The target was a GIY-YIG domain-containing protein from Gammaproteobacteria, with this sequence: MTEPVIWQLYMVQTAAGALYTGITLDVIRRFRQHQQGTGAKALRGKGPLSLQYSSVVGSRAAASRLEYQVKQLTRGKKLQIIASQPASLADWLTQNG

The starting design was a helical minibinder of 89 residues: SIKDLEKVIKELKKELKKAKSLDELKKIILEKFEEMVKIIKAMGGKITKKVKYLVYTFIETAFDYLEPYKDPEFDNLLNKMLEKVKNNQ

The site took in the target's N-terminal loop (Met1 to Val5), the strand residues Trp7 and Thr24, the loop residues Leu25 and Asp26, and helices bearing Arg29, Arg30, Gln33 and Arg60. The binder met it with helices 3 and 4. Every structure and binding outcome here is a model's presumably reasonable guess, and none was measured. Each step edited the reference, meaning the best design so far, and an edit was carried forward only where stated.

The first step, Asp64Gly, removed a helix 3 side chain that only grazed the target's Arg30. It tended to leave predicted binding alone, and the reference stood. Glycine made no lasting contact, while the binder's Glu67 gained a hydrogen bond to the target's Ser64. The aspartate had probably contributed little.

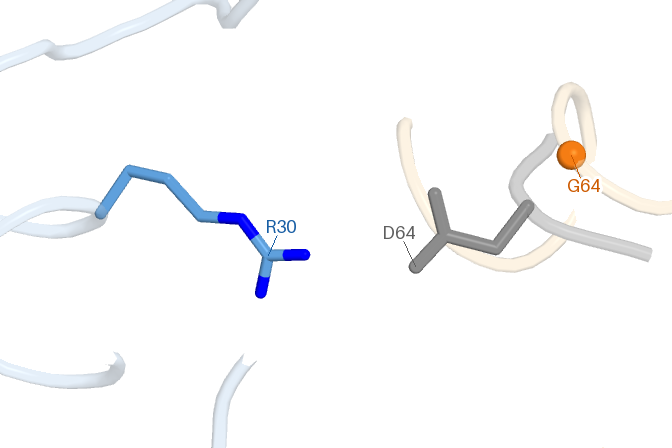
Asp64Gly beside the target's Arg30, with the old side chain in gray, the new residue in orange and target residues in blue. In every panel, a dashed line is a polar contact in that particular model; the description keeps to bonds found in a majority of the models.

Tyr53Phe took the hydroxyl off a helix 3 ring that lay against the target's Asp26 and Arg29. Versus the reference, the variant was predicted to bind worse. It could not be placed reliably, but the hydroxyl may have suited those charged neighbours better than a bare ring did.

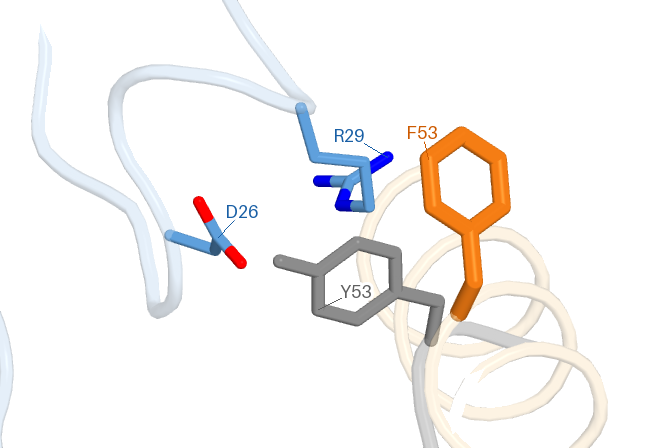
Tyr53Phe with the target's Asp26 and Arg29.

One turn along, Tyr56 rested on the target's Met1, Leu25, Asp26 and Arg29. With Tyr56Val, the binder ended up with weaker computed binding. Its position was uncertain. Valine was probably too short to span the surface that the ring had covered.

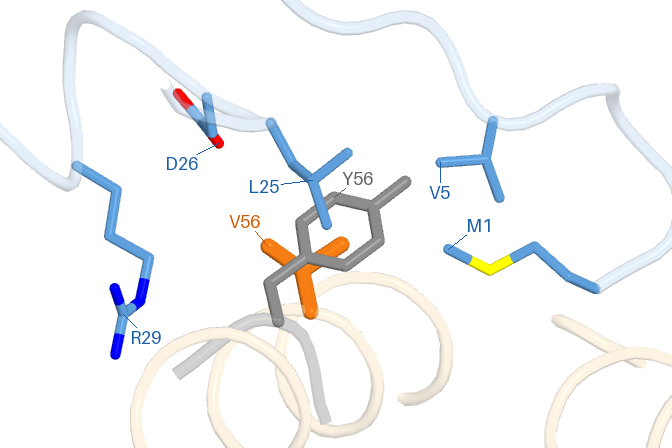
Tyr56Val among the target's Met1, Val5, Leu25, Asp26 and Arg29.

Lys52Trp put a bulky ring in place of a helix 3 lysine that leaned on the target's Met1. In the modelled complex, this was an affinity-reducing edit. No dependable arrangement emerged. A flexible, positive side chain may have fitted better near the target's N-terminal loop, which carries the acidic Glu3.

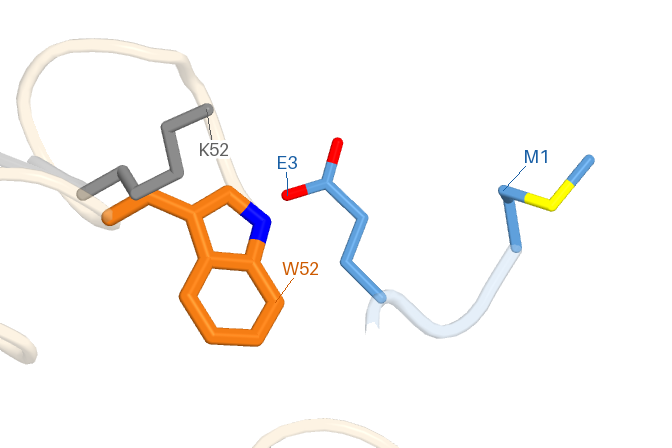
Lys52Trp near the target's Met1 and Glu3.

Ile59Glu introduced a charge where helix 3 touched the target's Leu25. The edit seemed to hurt predicted binding. The model settled on no clear pose, plausibly because a carboxylate pressed against leucine gives up water without gaining a polar partner.

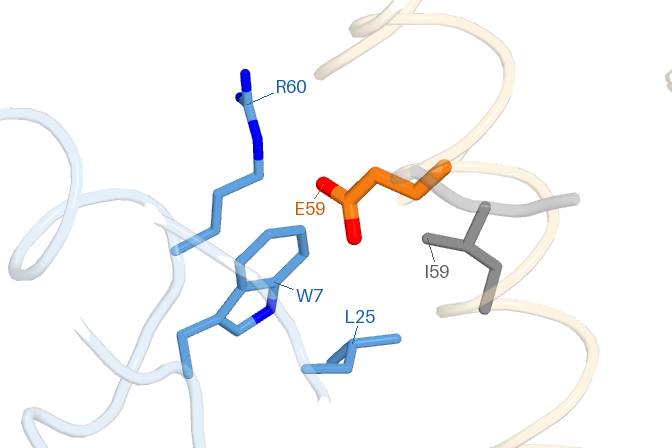
Ile59Glu with the target's Trp7, Leu25 and Arg60.

Consider next Tyr56Pro, which replaced the ring lying across the target's Met1, Leu25, Asp26 and Arg29. It tended to worsen computed binding and left the contacts unresolved. Besides losing the ring, the edit may have bent helix 3, since proline lacks the backbone hydrogen that helical bonding requires.

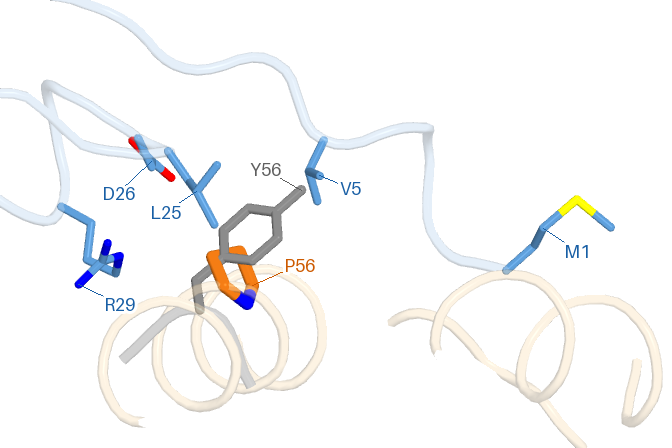
Tyr56Pro among the target's Met1, Val5, Leu25, Asp26 and Arg29.

Glu60Pro altered a richly connected helix 3 residue. The glutamate sat against the target's Trp7 and Thr24, hydrogen-bonded to Thr24 and the Leu25 backbone, and formed a salt bridge with Arg29. Compared with the reference, the variant was expected to bind worse. It had no trustworthy pose. Proline could supply none of those polar bonds and may also have strained the helix.

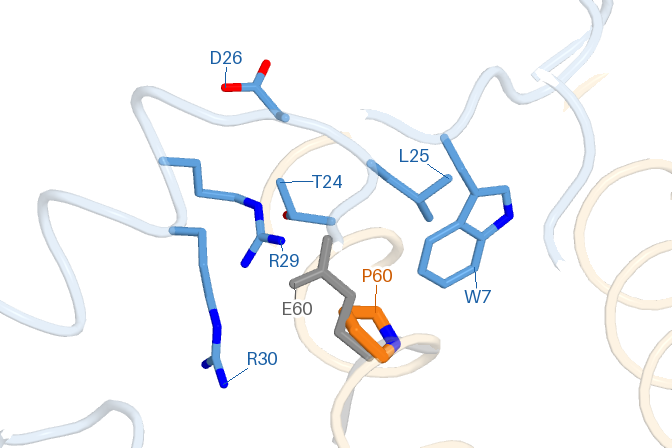
Glu60Pro laid onto the reference pose, with the target's Trp7, Thr24, Leu25, Asp26, Arg29 and Arg30.

Glu60Tyr exchanged the same glutamate, held among the target's Trp7, Thr24, Leu25 and Arg29, for an aromatic residue. The binder ended up binding worse in the prediction, with its placement in doubt. Tyrosine can form hydrogen bonds, but it was probably too large here and lacked the charge to pair with Arg29.

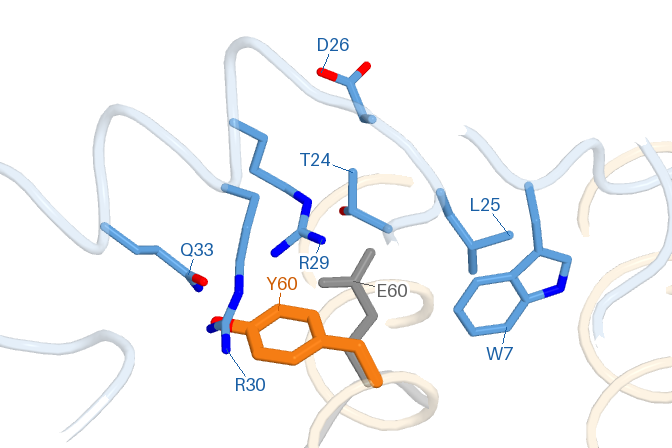
Glu60Tyr laid onto the reference pose, with the target's Trp7, Thr24, Leu25, Asp26, Arg29, Arg30 and Gln33.

Glu60Ile offered only hydrocarbon where the glutamate had bonded to the target's Thr24, Leu25 and Arg29. This edit reduced modelled affinity. No contacts could be read with confidence, but the result suggested that nonpolar packing could not replace the polar network.

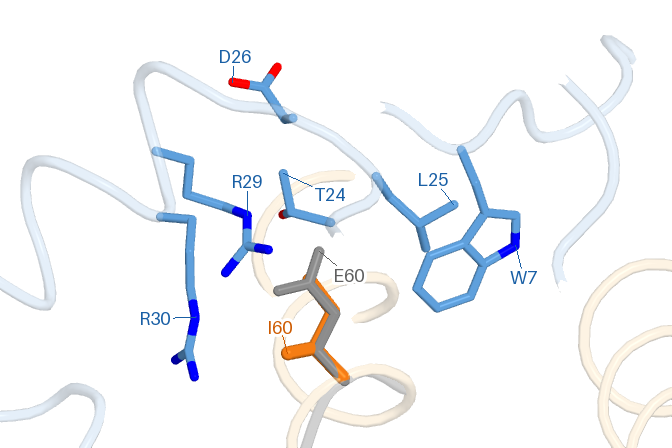
Glu60Ile superposed on the reference pose, with the target's Trp7, Thr24, Leu25, Asp26, Arg29 and Arg30.

On helix 4, Asp75Ser removed an acid that formed a salt bridge with the target's Arg60. The edit appeared to harm predicted binding. The pose became uncertain, perhaps because neutral serine could not hold the arginine as aspartate had.

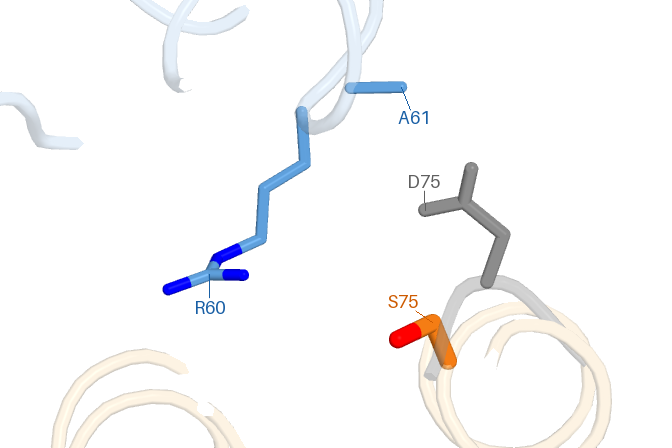
Asp75Ser near the target's Arg60 and Ala61.

Consider Glu60Ser, which left a small hydroxyl where the glutamate had reached the target's Trp7, Thr24, Leu25 and Arg29. It tended to weaken computed binding and gave no reliable complex. Polarity alone was apparently insufficient. All four replacements pointed to a need for glutamate's reach and charge.

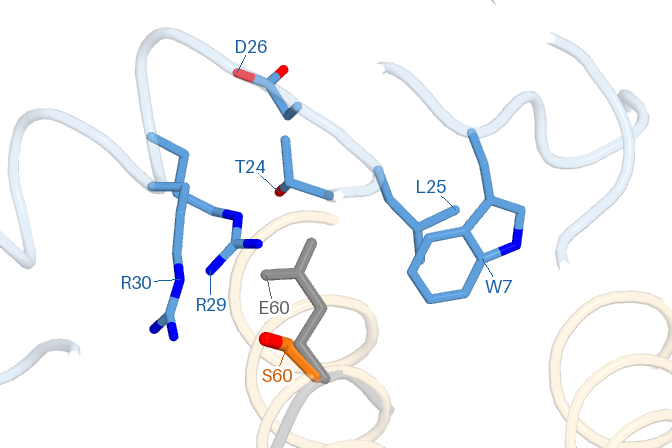
Glu60Ser superposed on the reference pose, with the target's Trp7, Thr24, Leu25, Asp26, Arg29 and Arg30.

Lys86Leu changed a helix 4 lysine that had no consistent contact with the target. Versus the reference, the variant was predicted to bind far better, and it became the new reference. Leu86 only brushed the target's Glu3 and Val5, but the pose shifted. The binder's Phe63, Glu83 and Asn87 now met the target's Trp7, Val5 and Thr2, respectively, while its Ile59 left the target's Leu25. Leucine may have let helix 4 settle against the N-terminal loop, since its own contacts seemed too slight to explain the gain.

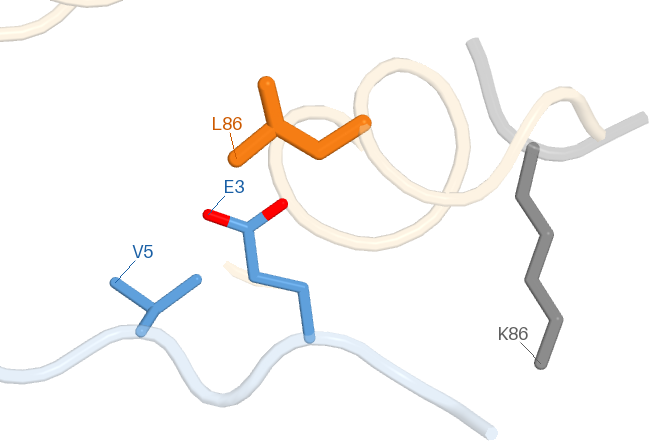
Lys86Leu by the target's Glu3 and Val5, with the unedited binder laid onto the variant's pose.

Phe63Trp enlarged a helix 3 ring that lay against the target's Trp7 and Arg60. The binder came out with weaker expected binding. Tryptophan kept both partners, but the binder lost a hydrogen bond from Tyr53 to the target's Asp26 and a contact from Asn87 to the target's Glu3. The extra bulk may have nudged the rest of the interface out of place.

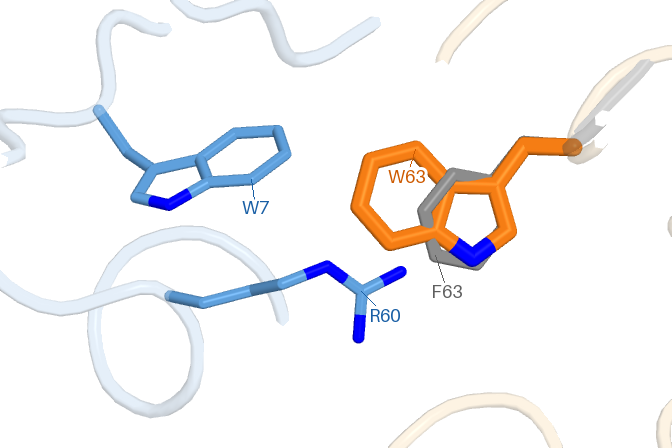
Phe63Trp by the target's Trp7 and Arg60, with the unedited binder laid onto the variant's pose.

Glu83Gln neutralized a helix 4 residue resting on the target's Val5. In the modelled complex, the edit enhanced affinity, and it joined Leu86 in the reference. Glutamine touched Val5 too, so the contacts did not explain the gain. Removing a negative charge near the target's Glu3 may have eased repulsion.

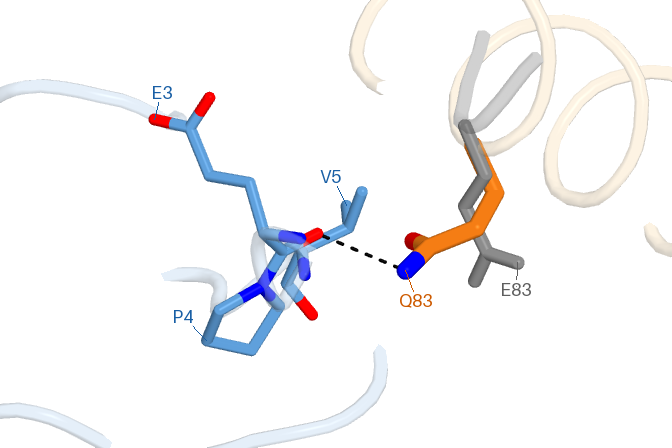
Glu83Gln with the target's Glu3, Pro4 and Val5.

Tyr53Lys replaced a tyrosine that by now hydrogen-bonded to the target's Asp26 as well as lying against Asp26 and Arg29. The edit seemed to hurt predicted binding badly, and no credible pose remained. Although lysine could in principle pair with Asp26, it lacked the flat ring and may have been repelled by Arg29.

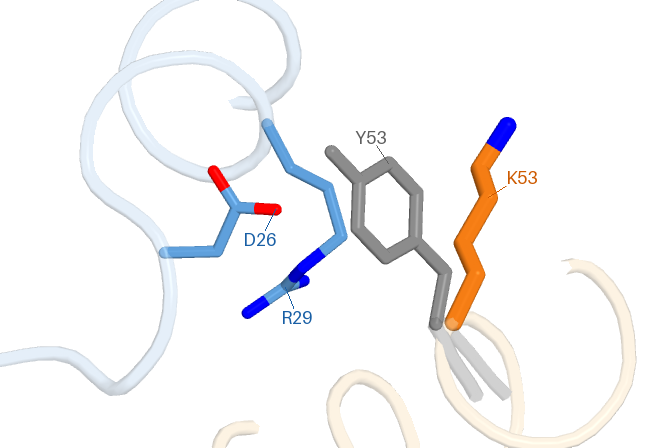
Tyr53Lys with the target's Asp26 and Arg29.

Now consider Phe63Tyr, which added a hydroxyl to the ring touching the target's Trp7 and Arg60. It left computed binding about the same and was not kept. Both contacts survived, though the binder's Leu82 lost touch with the target's Leu25. The site apparently accepted a single six-membered ring more readily than tryptophan's fused pair.

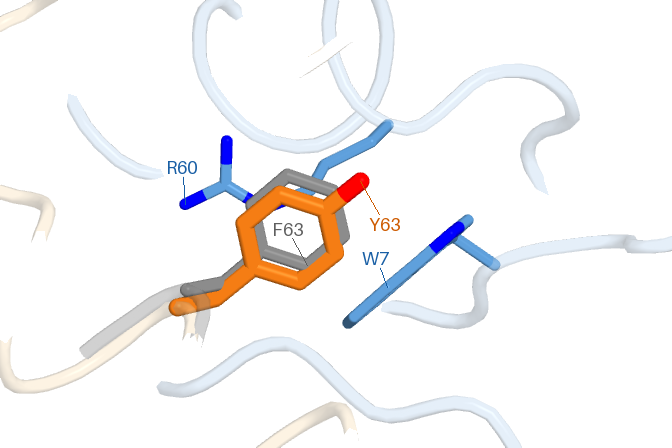
Phe63Tyr with the target's Trp7 and Arg60.

Thr57Asp placed an acid on helix 3, where threonine hydrogen-bonded to the target's Arg29 and Gln33. Against the reference, the variant was predicted to bind better, and it took over as the reference. Asp57 kept the bond to Gln33 and formed a salt bridge with Arg29, while the binder's Glu67 gained one with the target's Arg60. Aspartate probably suited the spot by adding a complementary charge with little change in size.

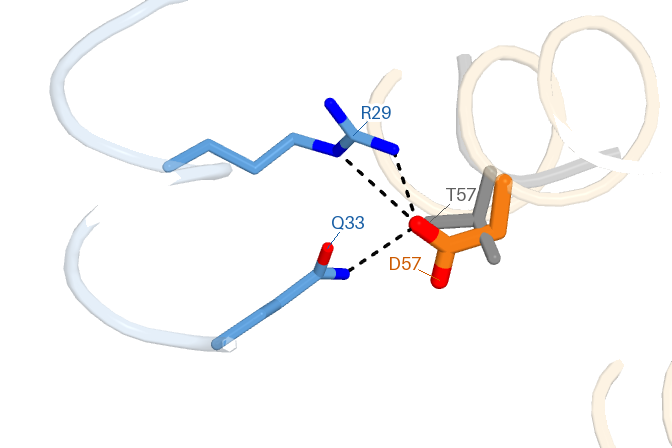
Thr57Asp with the target's Arg29 and Gln33.

Tyr56Asp put an acid next door, in place of the ring covering the target's Leu25, Asp26 and Arg29. The binder ended up with far worse modelled binding. Asp56 still touched Leu25 but sat close to the like-charged Asp26. The binder's Tyr53 lost its hold on Asp26, and its Lys52 lost a salt bridge to the target's Glu3. Repulsion and lost packing likely outweighed a new bridge from the binder's Asp64 to the target's Arg30.

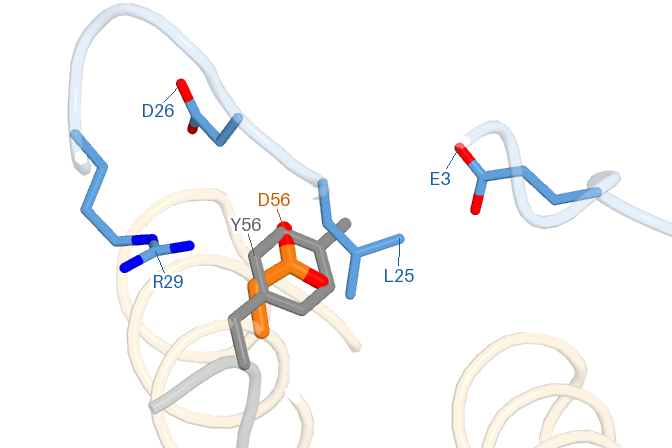
Tyr56Asp among the target's Glu3, Leu25, Asp26 and Arg29.

Gln83Ala trimmed a helix 4 side chain that, in this reference, hydrogen-bonded to the backbone of the target's Glu3. The edit was roughly neutral for predicted affinity, so glutamine stayed. Alanine only skimmed the target's Val5. This suggested that shedding the negative charge at position 83 had mattered more than glutamine's hydrogen bond.

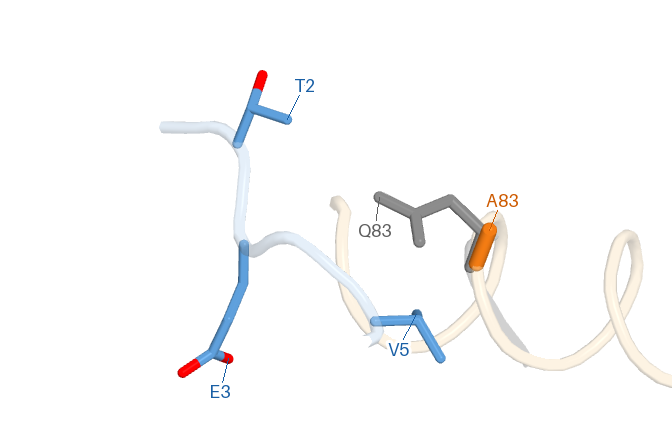
Gln83Ala with the target's Thr2, Glu3 and Val5.

The best design overall carried Thr57Asp, Glu83Gln and Lys86Leu. Its interface was confidently modelled, and it was predicted to bind far better than the start. Its sequence was: SIKDLEKVIKELKKELKKAKSLDELKKIILEKFEEMVKIIKAMGGKITKKVKYLVYDFIETAFDYLEPYKDPEFDNLLNKMLQKVLNNQ

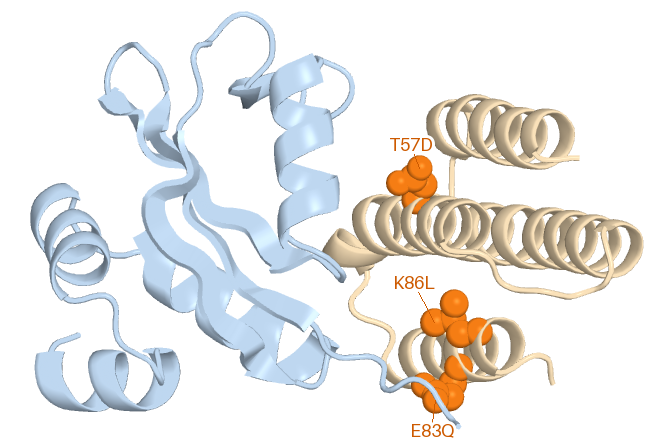
The whole final complex, with the target in pale blue, the binder in pale orange and the side chains that differ from the start as orange spheres.

Taken together, the predictions favored a helix 3 that combined well-placed acids with aromatic rings. The binder's Glu60 tied together the target's Thr24, Leu25 backbone and Arg29, its Asp57 engaged Arg29 and Gln33, and its Glu67 paired with Arg60. Tyrosine was preferred at binder positions 53 and 56, over the target's Asp26 and Arg29, and phenylalanine or tyrosine at 63, against Trp7 and Arg60. The binder's Lys52 and Asp75 each fared better than the one alternative tried, although Asp75 made no steady contact in the final complex.

Where helix 4 faced the target's N-terminal loop, the predictions favored uncharged residues: leucine at 86, and glutamine or alanine at 83. They argued against replacing the binder's Glu60, against tryptophan at 52 or 63, and against proline at 56 or 60. Charge had to match its immediate neighbours, for an acid was favored at 57, whereas acids at 56 and 59 and lysine at 53 all weakened predicted binding.